# Side-chain chemistry at a nanobody interface with putative MerP

The site considered here, on a putative bacterial MerP, mixes two kinds of chemistry. Its helices and adjoining loops place leucine, isoleucine and valine beside lysines and acidic residues. A binder has to cover the nonpolar surface while leaving nearby charges with either a partner or access to water.

The target sequence is: MKILSILLIFWLGMGEGDKDIQKTEIKTSAVCDHCKERLDKALKEVEGLKYAFLDLKTFNLKVKYDAEIISLDEIRTLVSKIGYDADDVPANPASYDKLDGCCKKGAH

The starting binder, a 120-residue nanobody, is: QVQLQESGGGLVQPGGSLRLSCAASGSTFRVFLMGWYRQDPGKGRELVALITDDGYPQYAGSVKGRFTISRDNAKNTVYLEMSSLKPEDTAVYYCNAISEGEDESFTQFWGQGTQVTVSS

The two are predicted to dock like this:
Amino acid sequence: MKILSILLIFWLGMGEGDKDIQKTEIKTSAVCDHCKERLDKALKEVEGLKYAFLDLKTFNLKVKYDAEIISLDEIRTLVSKIGYDADDVPANPASYDKLDGCCKKGAH
Amino acid sequence: QVQLQESGGGLVQPGGSLRLSCAASGSTFRVFLMGWYRQDPGKGRELVALITDDGYPQYAGSVKGRFTISRDNAKNTVYLEMSSLKPEDTAVYYCNAISEGEDESFTQFWGQGTQVTVSS
């Protein structure tokens, strides 16, 4: 009886995430190892976000994601909610205020 | 467990209007980001609009000026007012929500979708 496996082949309901993998870099205000740890912890279980890596030489967050599941605008908004600027999206003010001093703008 | 229920889809003529609603039910930790995606025939799923818990909206370029997103935080409900509808707006519209847990992790939730058809 192979009727059940037909539904796994169709696009409806089960075809999600089979394409549209995007790679880009997001400019951030994150500057230190503690910032990297916060981003890693917050982003590690986000659906559709395959890879997120803060480059401490450039302060860009390198991302790989399935654009059918999560958008670049949503990823920028998550980074803002964590407390960092993300391209043109400014850091969420309440989240920024909760950052340690070493993670704030202007810290050495 | 959070569940999202969409409503308000249907068949409408070009130039018409529809209002979609999406209500979150179940455990209600802070839902900070809500929005709408759509999947049209022959295309991948794309973001339509999103809105933060402090009311800041963002729109896809193809719908800006025609669609308005809003939310009622007391009801954990997001609305999409769609006007000047075009045949290319035909799609299944999916509600999406992201909550922040106590451990600062993010959890994403999806609705089952509601069909919008714009046809003469």

Residues are numbered sequentially along each chain, without an antibody numbering scheme. All structures and outcomes here are computed, and none comes from an experiment. Each round mutates the best design so far, called the template, and is compared with it.

## CDR3 and the helical patch

Round 1 combines F32→N, L50→I, S105→G and F106→R, and is expected to reduce affinity. In the template, CDR3 residue F106 lies against the target's A42, V46, L78, K81 and I82, while F32 in CDR1 covers the target's L78 and K81. L50 meets the target's E74, and S105 grazes its A42. The variant has no reliable placement, so its contacts are unknown. Replacing both phenylalanines with polar residues plausibly leaves the nonpolar patch poorly covered.

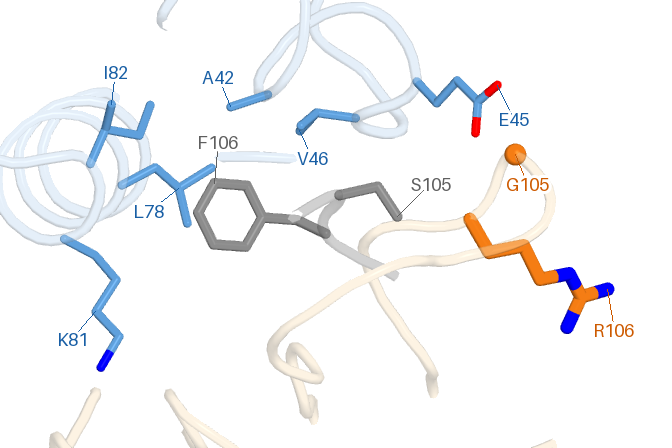
F106→R and S105→G, overlaid on the template's pose near the target's A42, V46, L78 and I82, with old side chains gray, new ones orange and target residues blue. In every panel, a dashed line is a polar contact in that particular model; the description keeps to bonds found in a majority of the models.

In round 2, L33→G, D103→T and F106→V come out behind in the prediction. Glycine removes the CDR1 side chain that rests on the target's E74 and T77, and valine, though hydrophobic, has far less reach than phenylalanine. D103 has only a glancing contact with the target's K41 to lose. No dependable pose emerges, and lost packing is a likely cause.

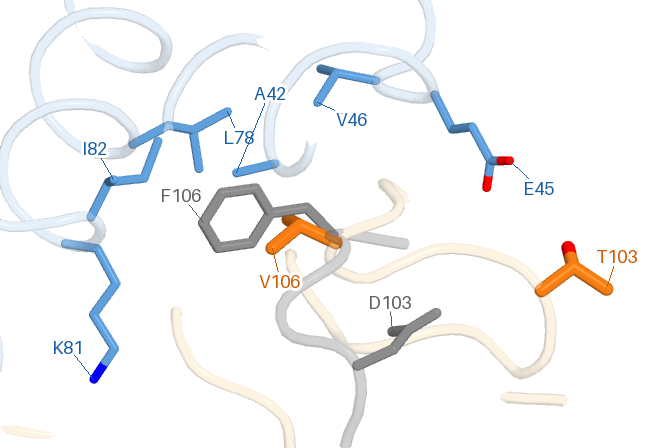
F106→V and D103→T, overlaid on the template's pose near the target's A42, V46, L78 and I82.

Round 3 makes two conservative mutations, E100→D and F106→L, which are predicted to be harmful. The binder's E100 forms a salt bridge with the target's K81, and aspartate holds the same charge on a shorter arm. Leucine keeps the nonpolar character of F106 but lacks its flat ring. Either change could matter, and the variant's pose is too uncertain to say which.

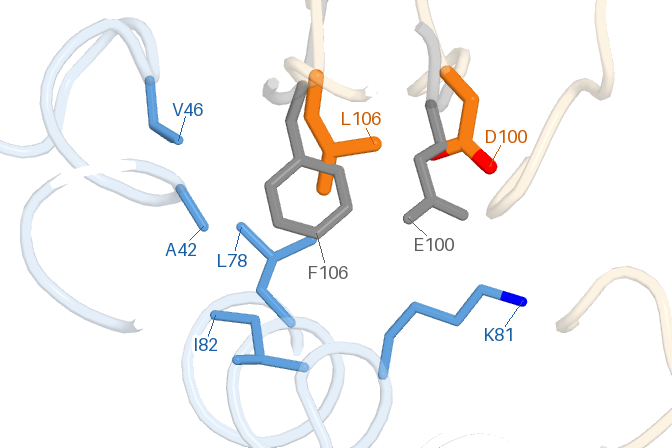
F106→L and E100→D, overlaid on the template's pose near the target's L78, K81 and I82.

## The helix face and its neighbouring loops

Round 4 introduces F32→H, D53→N and I98→V, a set that is expected to hurt. The binder's F32 and I98 both touch the target's L78, and D53 sits at the fringe of its K81. A more polar ring and a shorter aliphatic side chain may together loosen the cover over L78, although no trustworthy pose is available to confirm this.

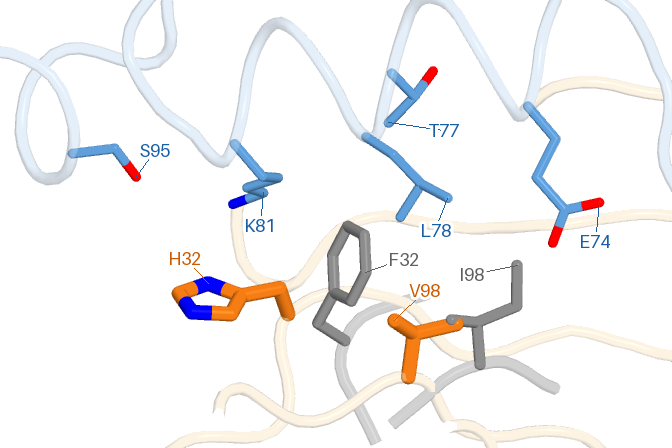
F32→H and I98→V, shown with the target's E74, T77, L78 and K81.

With L33→V, L50→R, T52→M and Q108→N, round 5 falls behind in the prediction and yields no settled pose. The template's leucines both rest on the target's E74, and T52 skims its T77. Arginine might seem suited to this acidic surface, but any benefit is invisible in this combination. Asparagine also shortens Q108, which touches the target's E47 and hydrogen-bonds to the backbone of its I69.

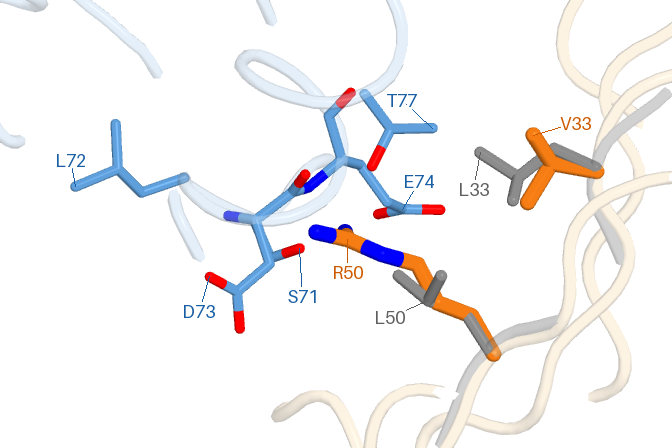
L50→R and L33→V, overlaid on the template's pose near the target's D73, E74 and T77.

The mutations of round 6, L33→F, D53→V, D103→G and F106→L, are expected to lower affinity. They put a ring where leucine fits against the target's E74 and T77, remove aspartates near its K81 and K41, and again take the ring from binder position 106. Crowding in one place and underfilling in another could explain the result, but the complex cannot be modelled with confidence.

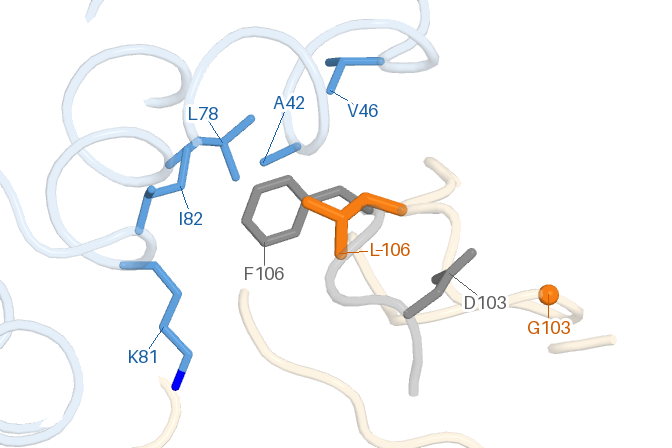
F106→L and D103→G, overlaid on the template's pose near the target's A42, L78 and I82.

Round 7 pairs F32→Y with Q108→E and is predicted to be roughly neutral. The binder, however, adopts a different pose. Y32 lies against the target's K50, Y51 and K64 instead of L78 and K81, and E108 merely brushes the target's K44. The result therefore does not show that the original interface tolerates either mutation, and the template is retained.

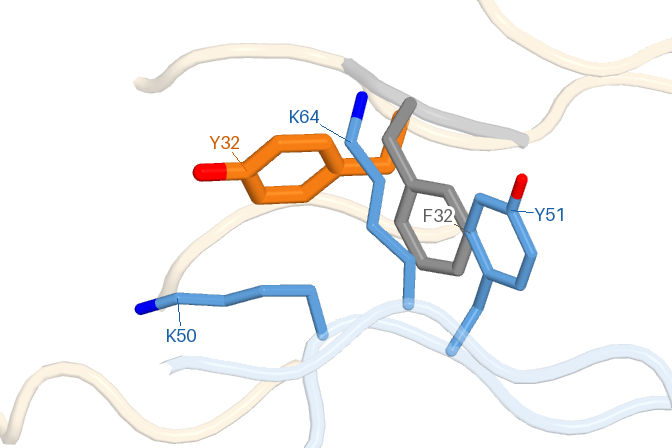
F32→Y with the target's K50, Y51 and K64, with the old binder overlaid on the new pose.

In round 8, L33→Y, T52→S and I98→T are predicted to be harmful. Tyrosine adds bulk over the target's E74 and T77, serine trims a marginal contact with T77, and threonine brings a hydroxyl to the position facing the target's L78. Again no reliable pose is found. Smaller and larger replacements of the binder's L33 have now both accompanied setbacks, which suggests a close fit, though none is tested alone.

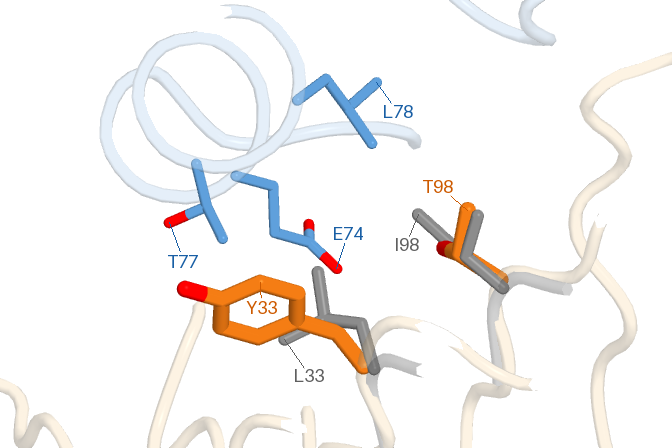
L33→Y and I98→T, overlaid on the template's pose near the target's E74, T77 and L78.

## The tip and flanks of CDR3

Round 9 combines E104→G with Q108→L and is expected to hurt. Glycine cannot make the salt bridge between the binder's E104 and the target's R38, and leucine has no side-chain group to hydrogen-bond with the backbone of the target's I69. The variant's placement is uncertain, and this round cannot separate the two losses.

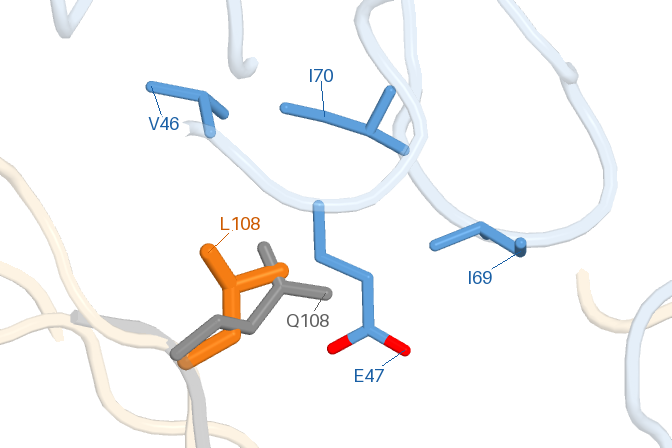
Q108→L, shown with the target's V46, E47, I69 and I70.

Round 10 brings together R30→P, Y56→T and E104→G, and comes out far ahead in the prediction. The salt bridge to the target's R38 disappears, and G104 only skims the target's A42. Binder positions 30 and 56 make no persistent contact before or after, so the contacts do not explain the gain. Proline and glycine may alter the conformations that CDR1 and CDR3 prefer. The salt bridge is dispensable in this setting, which casts some suspicion on Q108→L in round 9. All three mutations enter the template.

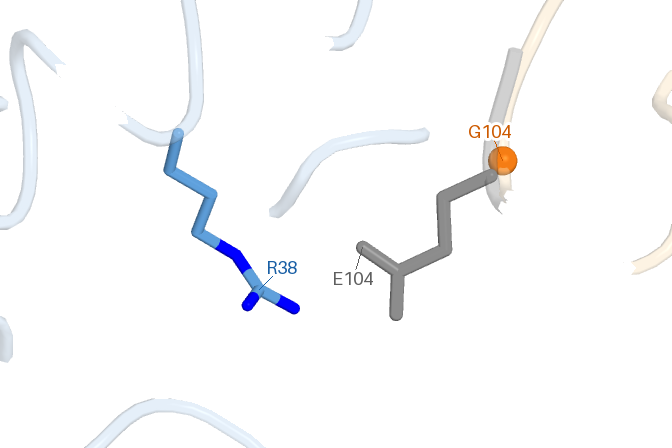
E104→G, shown with the target's R38.

Round 11 applies F32→L, Q58→S, I98→F and F106→Y, and is expected to reduce affinity sharply. Several new contacts nevertheless appear. The binder's F98 reaches the target's I70, and Y106 hydrogen-bonds to the backbone of the target's A42 and L78. S58 bonds to the target's D73, whereas Q58 bonds to T77.

The losses cluster at the target's K81. The binder's L32 hardly reaches it and gives up the target's T77 and L78, Y106 no longer packs against it, and E100 loses its salt bridge, although D53 forms another. Poorer cover of this helix may outweigh the added hydrogen bonds.

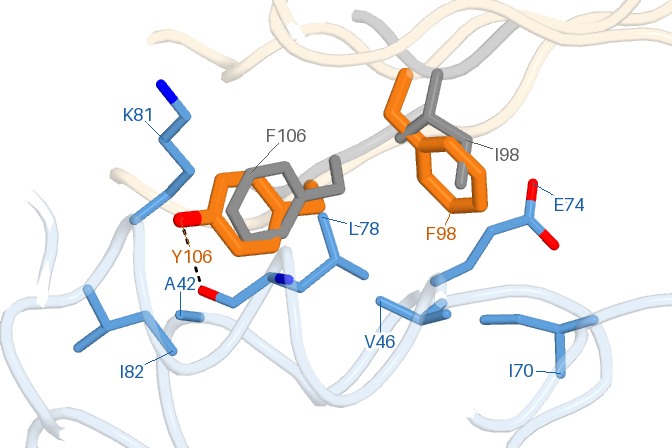
F106→Y and I98→F, shown with the target's A42, I70, L78, K81 and I82.

In round 12, G104→L and F106→D are predicted to be very harmful, and no credible pose remains. Aspartate would put a charge where the ring meets the target's V46, L78 and I82, giving up hydration for little return. Leucine may also restrict the loop where glycine passes the target's A42.

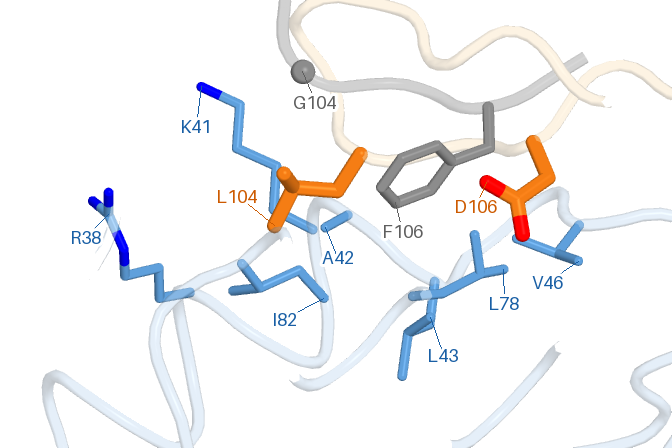
F106→D and G104→L, overlaid on the template's pose near the target's A42, V46, L78 and I82.

## The acidic edge

Round 13 introduces S99→L and Q108→K, which are expected to enhance affinity. The binder's K108 keeps the hydrogen bond to the backbone of the target's I69, packs along the target's E47, I69 and I70, and adds a salt bridge to its E74. Lysine suits this setting, with a hydrocarbon stem for the isoleucines and a positive tip for the carboxylate. In the framework, Y37 gains contact with the target's I69, and W110 a hydrogen bond to its E47. Position 99 has no lasting target contact, so lysine is the likelier contributor, but the two are not separated. Both are carried forward.

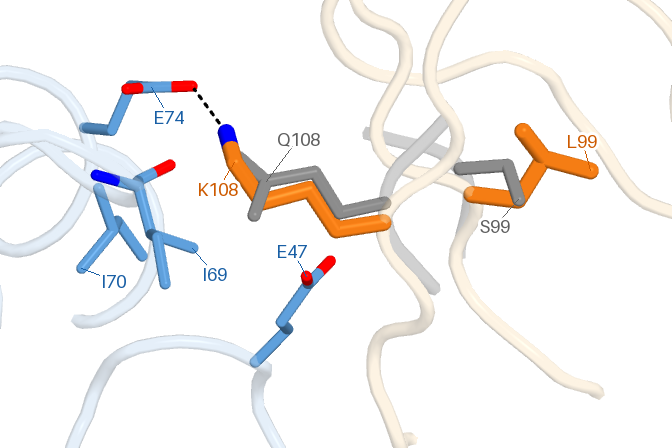
Q108→K and S99→L, shown with the target's E47, I69, I70 and E74.

In round 14, L50→Y, G55→L, E102→P and T107→S are predicted to be helpful. Of these, only position 50, in CDR2, steadily touches the target. Leucine packs against the target's D73 and E74, whereas tyrosine extends to T77 and hydrogen-bonds with both T77 and the backbone of D73. A ring bearing a hydroxyl seems well matched to this polar helix surface.

The binder's Q58 gives up its contacts with those residues, and E100 loses some packing on the target's K81. Meanwhile, the binder's D103 settles against the target's K41, and F106 gains a backbone hydrogen bond with its A42, perhaps because P102 reshapes CDR3. All four mutations join the template.

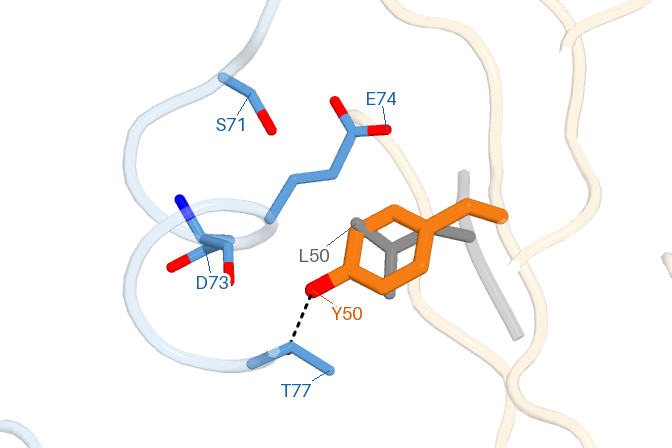
L50→Y, shown with the target's S71, D73, E74 and T77.

## The surface around the target's L78 and K81

Round 15, with F32→L, D103→N and F106→L, comes out behind in the prediction. The binder's L32 loses steady contact with the target's T77, L78 and K81. L106 retains the target's A42 and L78 but no longer reaches K81 or I82, and N103 draws back from the target's K41. The binder's L33 now meets L78 and D53 pairs with K81, but these gains apparently cannot replace the surface that the rings cover.

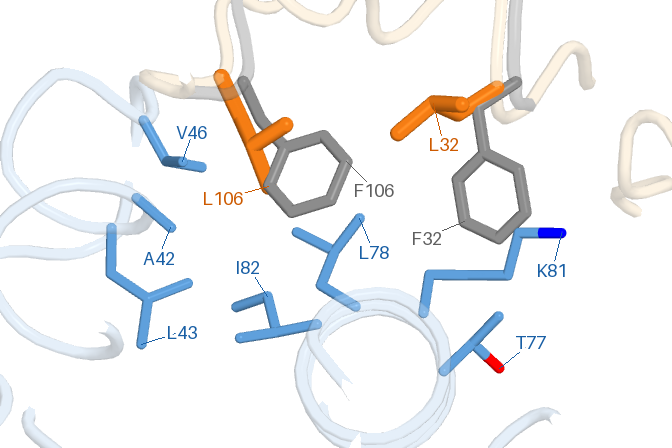
F106→L and F32→L, shown with the target's A42, T77, L78, K81 and I82.

The mutations of round 16, F32→H, D103→E and G104→R, are expected to hurt. The binder's H32 keeps the target's K81 but loses T77 and L78, and F106 slips off K81. E103 only grazes the target's K41, and R104 adds nothing to the faint contact with its A42. The binder's D53 again forms a salt bridge with K81 in a design predicted to be weaker, suggesting that this pairing is a poor substitute for packing.

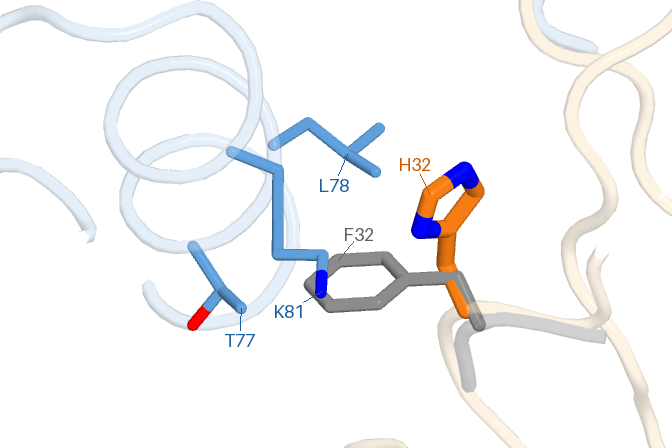
F32→H, shown with the target's T77, L78 and K81.

Round 17 combines Y50→H, G104→L and F106→I, and falls far behind in the prediction, with no reliable pose. Histidine is probably too short to reproduce tyrosine's bonds to the target's D73 and T77. Isoleucine lacks the breadth of the ring that spans the target's A42, L78, K81 and I82, and leucine again burdens a position held by glycine.

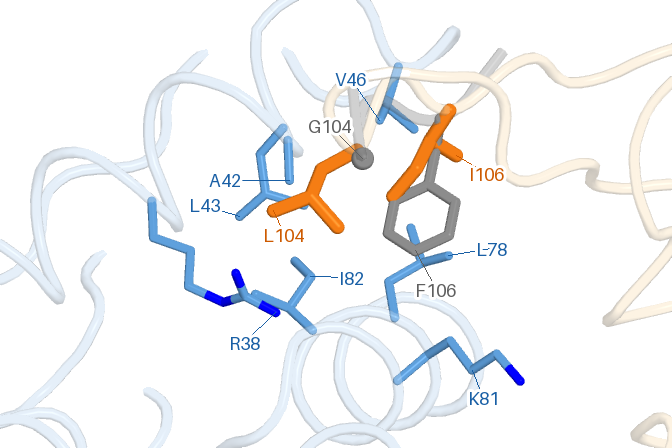
F106→I and G104→L, shown with the target's A42, V46, L78, K81 and I82.

## What this target asks of a binder

The best design is the template from round 14, which comes out far ahead of the starting nanobody in the prediction and has a confidently modelled interface. It carries R30→P, L50→Y, G55→L, Y56→T, S99→L, E102→P, E104→G, T107→S and Q108→K.

Its sequence is: QVQLQESGGGLVQPGGSLRLSCAASGSTFPVFLMGWYRQDPGKGRELVAYITDDLTPQYAGSVKGRFTISRDNAKNTVYLEMSSLKPEDTAVYYCNAILEGPDGSFSKFWGQGTQVTVSS

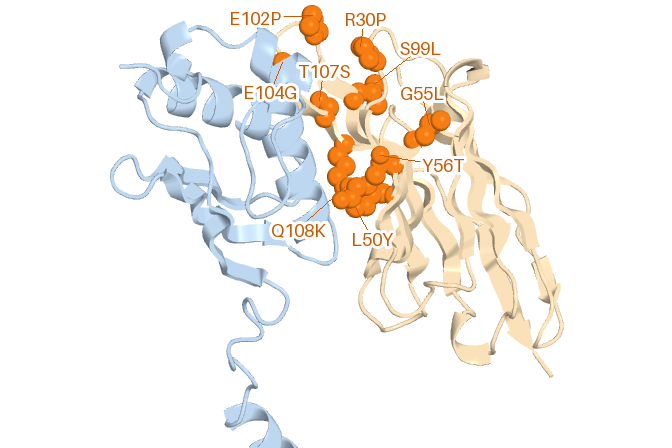
The whole final complex, with the target pale blue, the binder pale orange and side chains that differ from the start as orange spheres.

Because mutations always arrive in groups, preferences at single positions are inferences. The predictions favor phenylalanine at binder positions 32 and 106, covering the target's L78 and K81, with F106 also reaching A42 and I82. They favor medium-sized aliphatic support from the binder's L33 and I98, and retention of its E100 as a partner for K81.

At the acidic edge, they favor tyrosine at binder position 50 for the target's D73 and T77, and lysine at 108 for the target's E74 and the backbone of I69. The framework residues Y37, R45, L47 and W110, never varied, complete the interface along the target's loops.

The predictions disfavor any tested replacement of F106, smaller or more polar residues at binder position 32, resizing L33, and bulky side chains in place of G104. Above all, they argue against trading aromatic cover of the target's nonpolar patch for extra hydrogen bonds or salt bridges.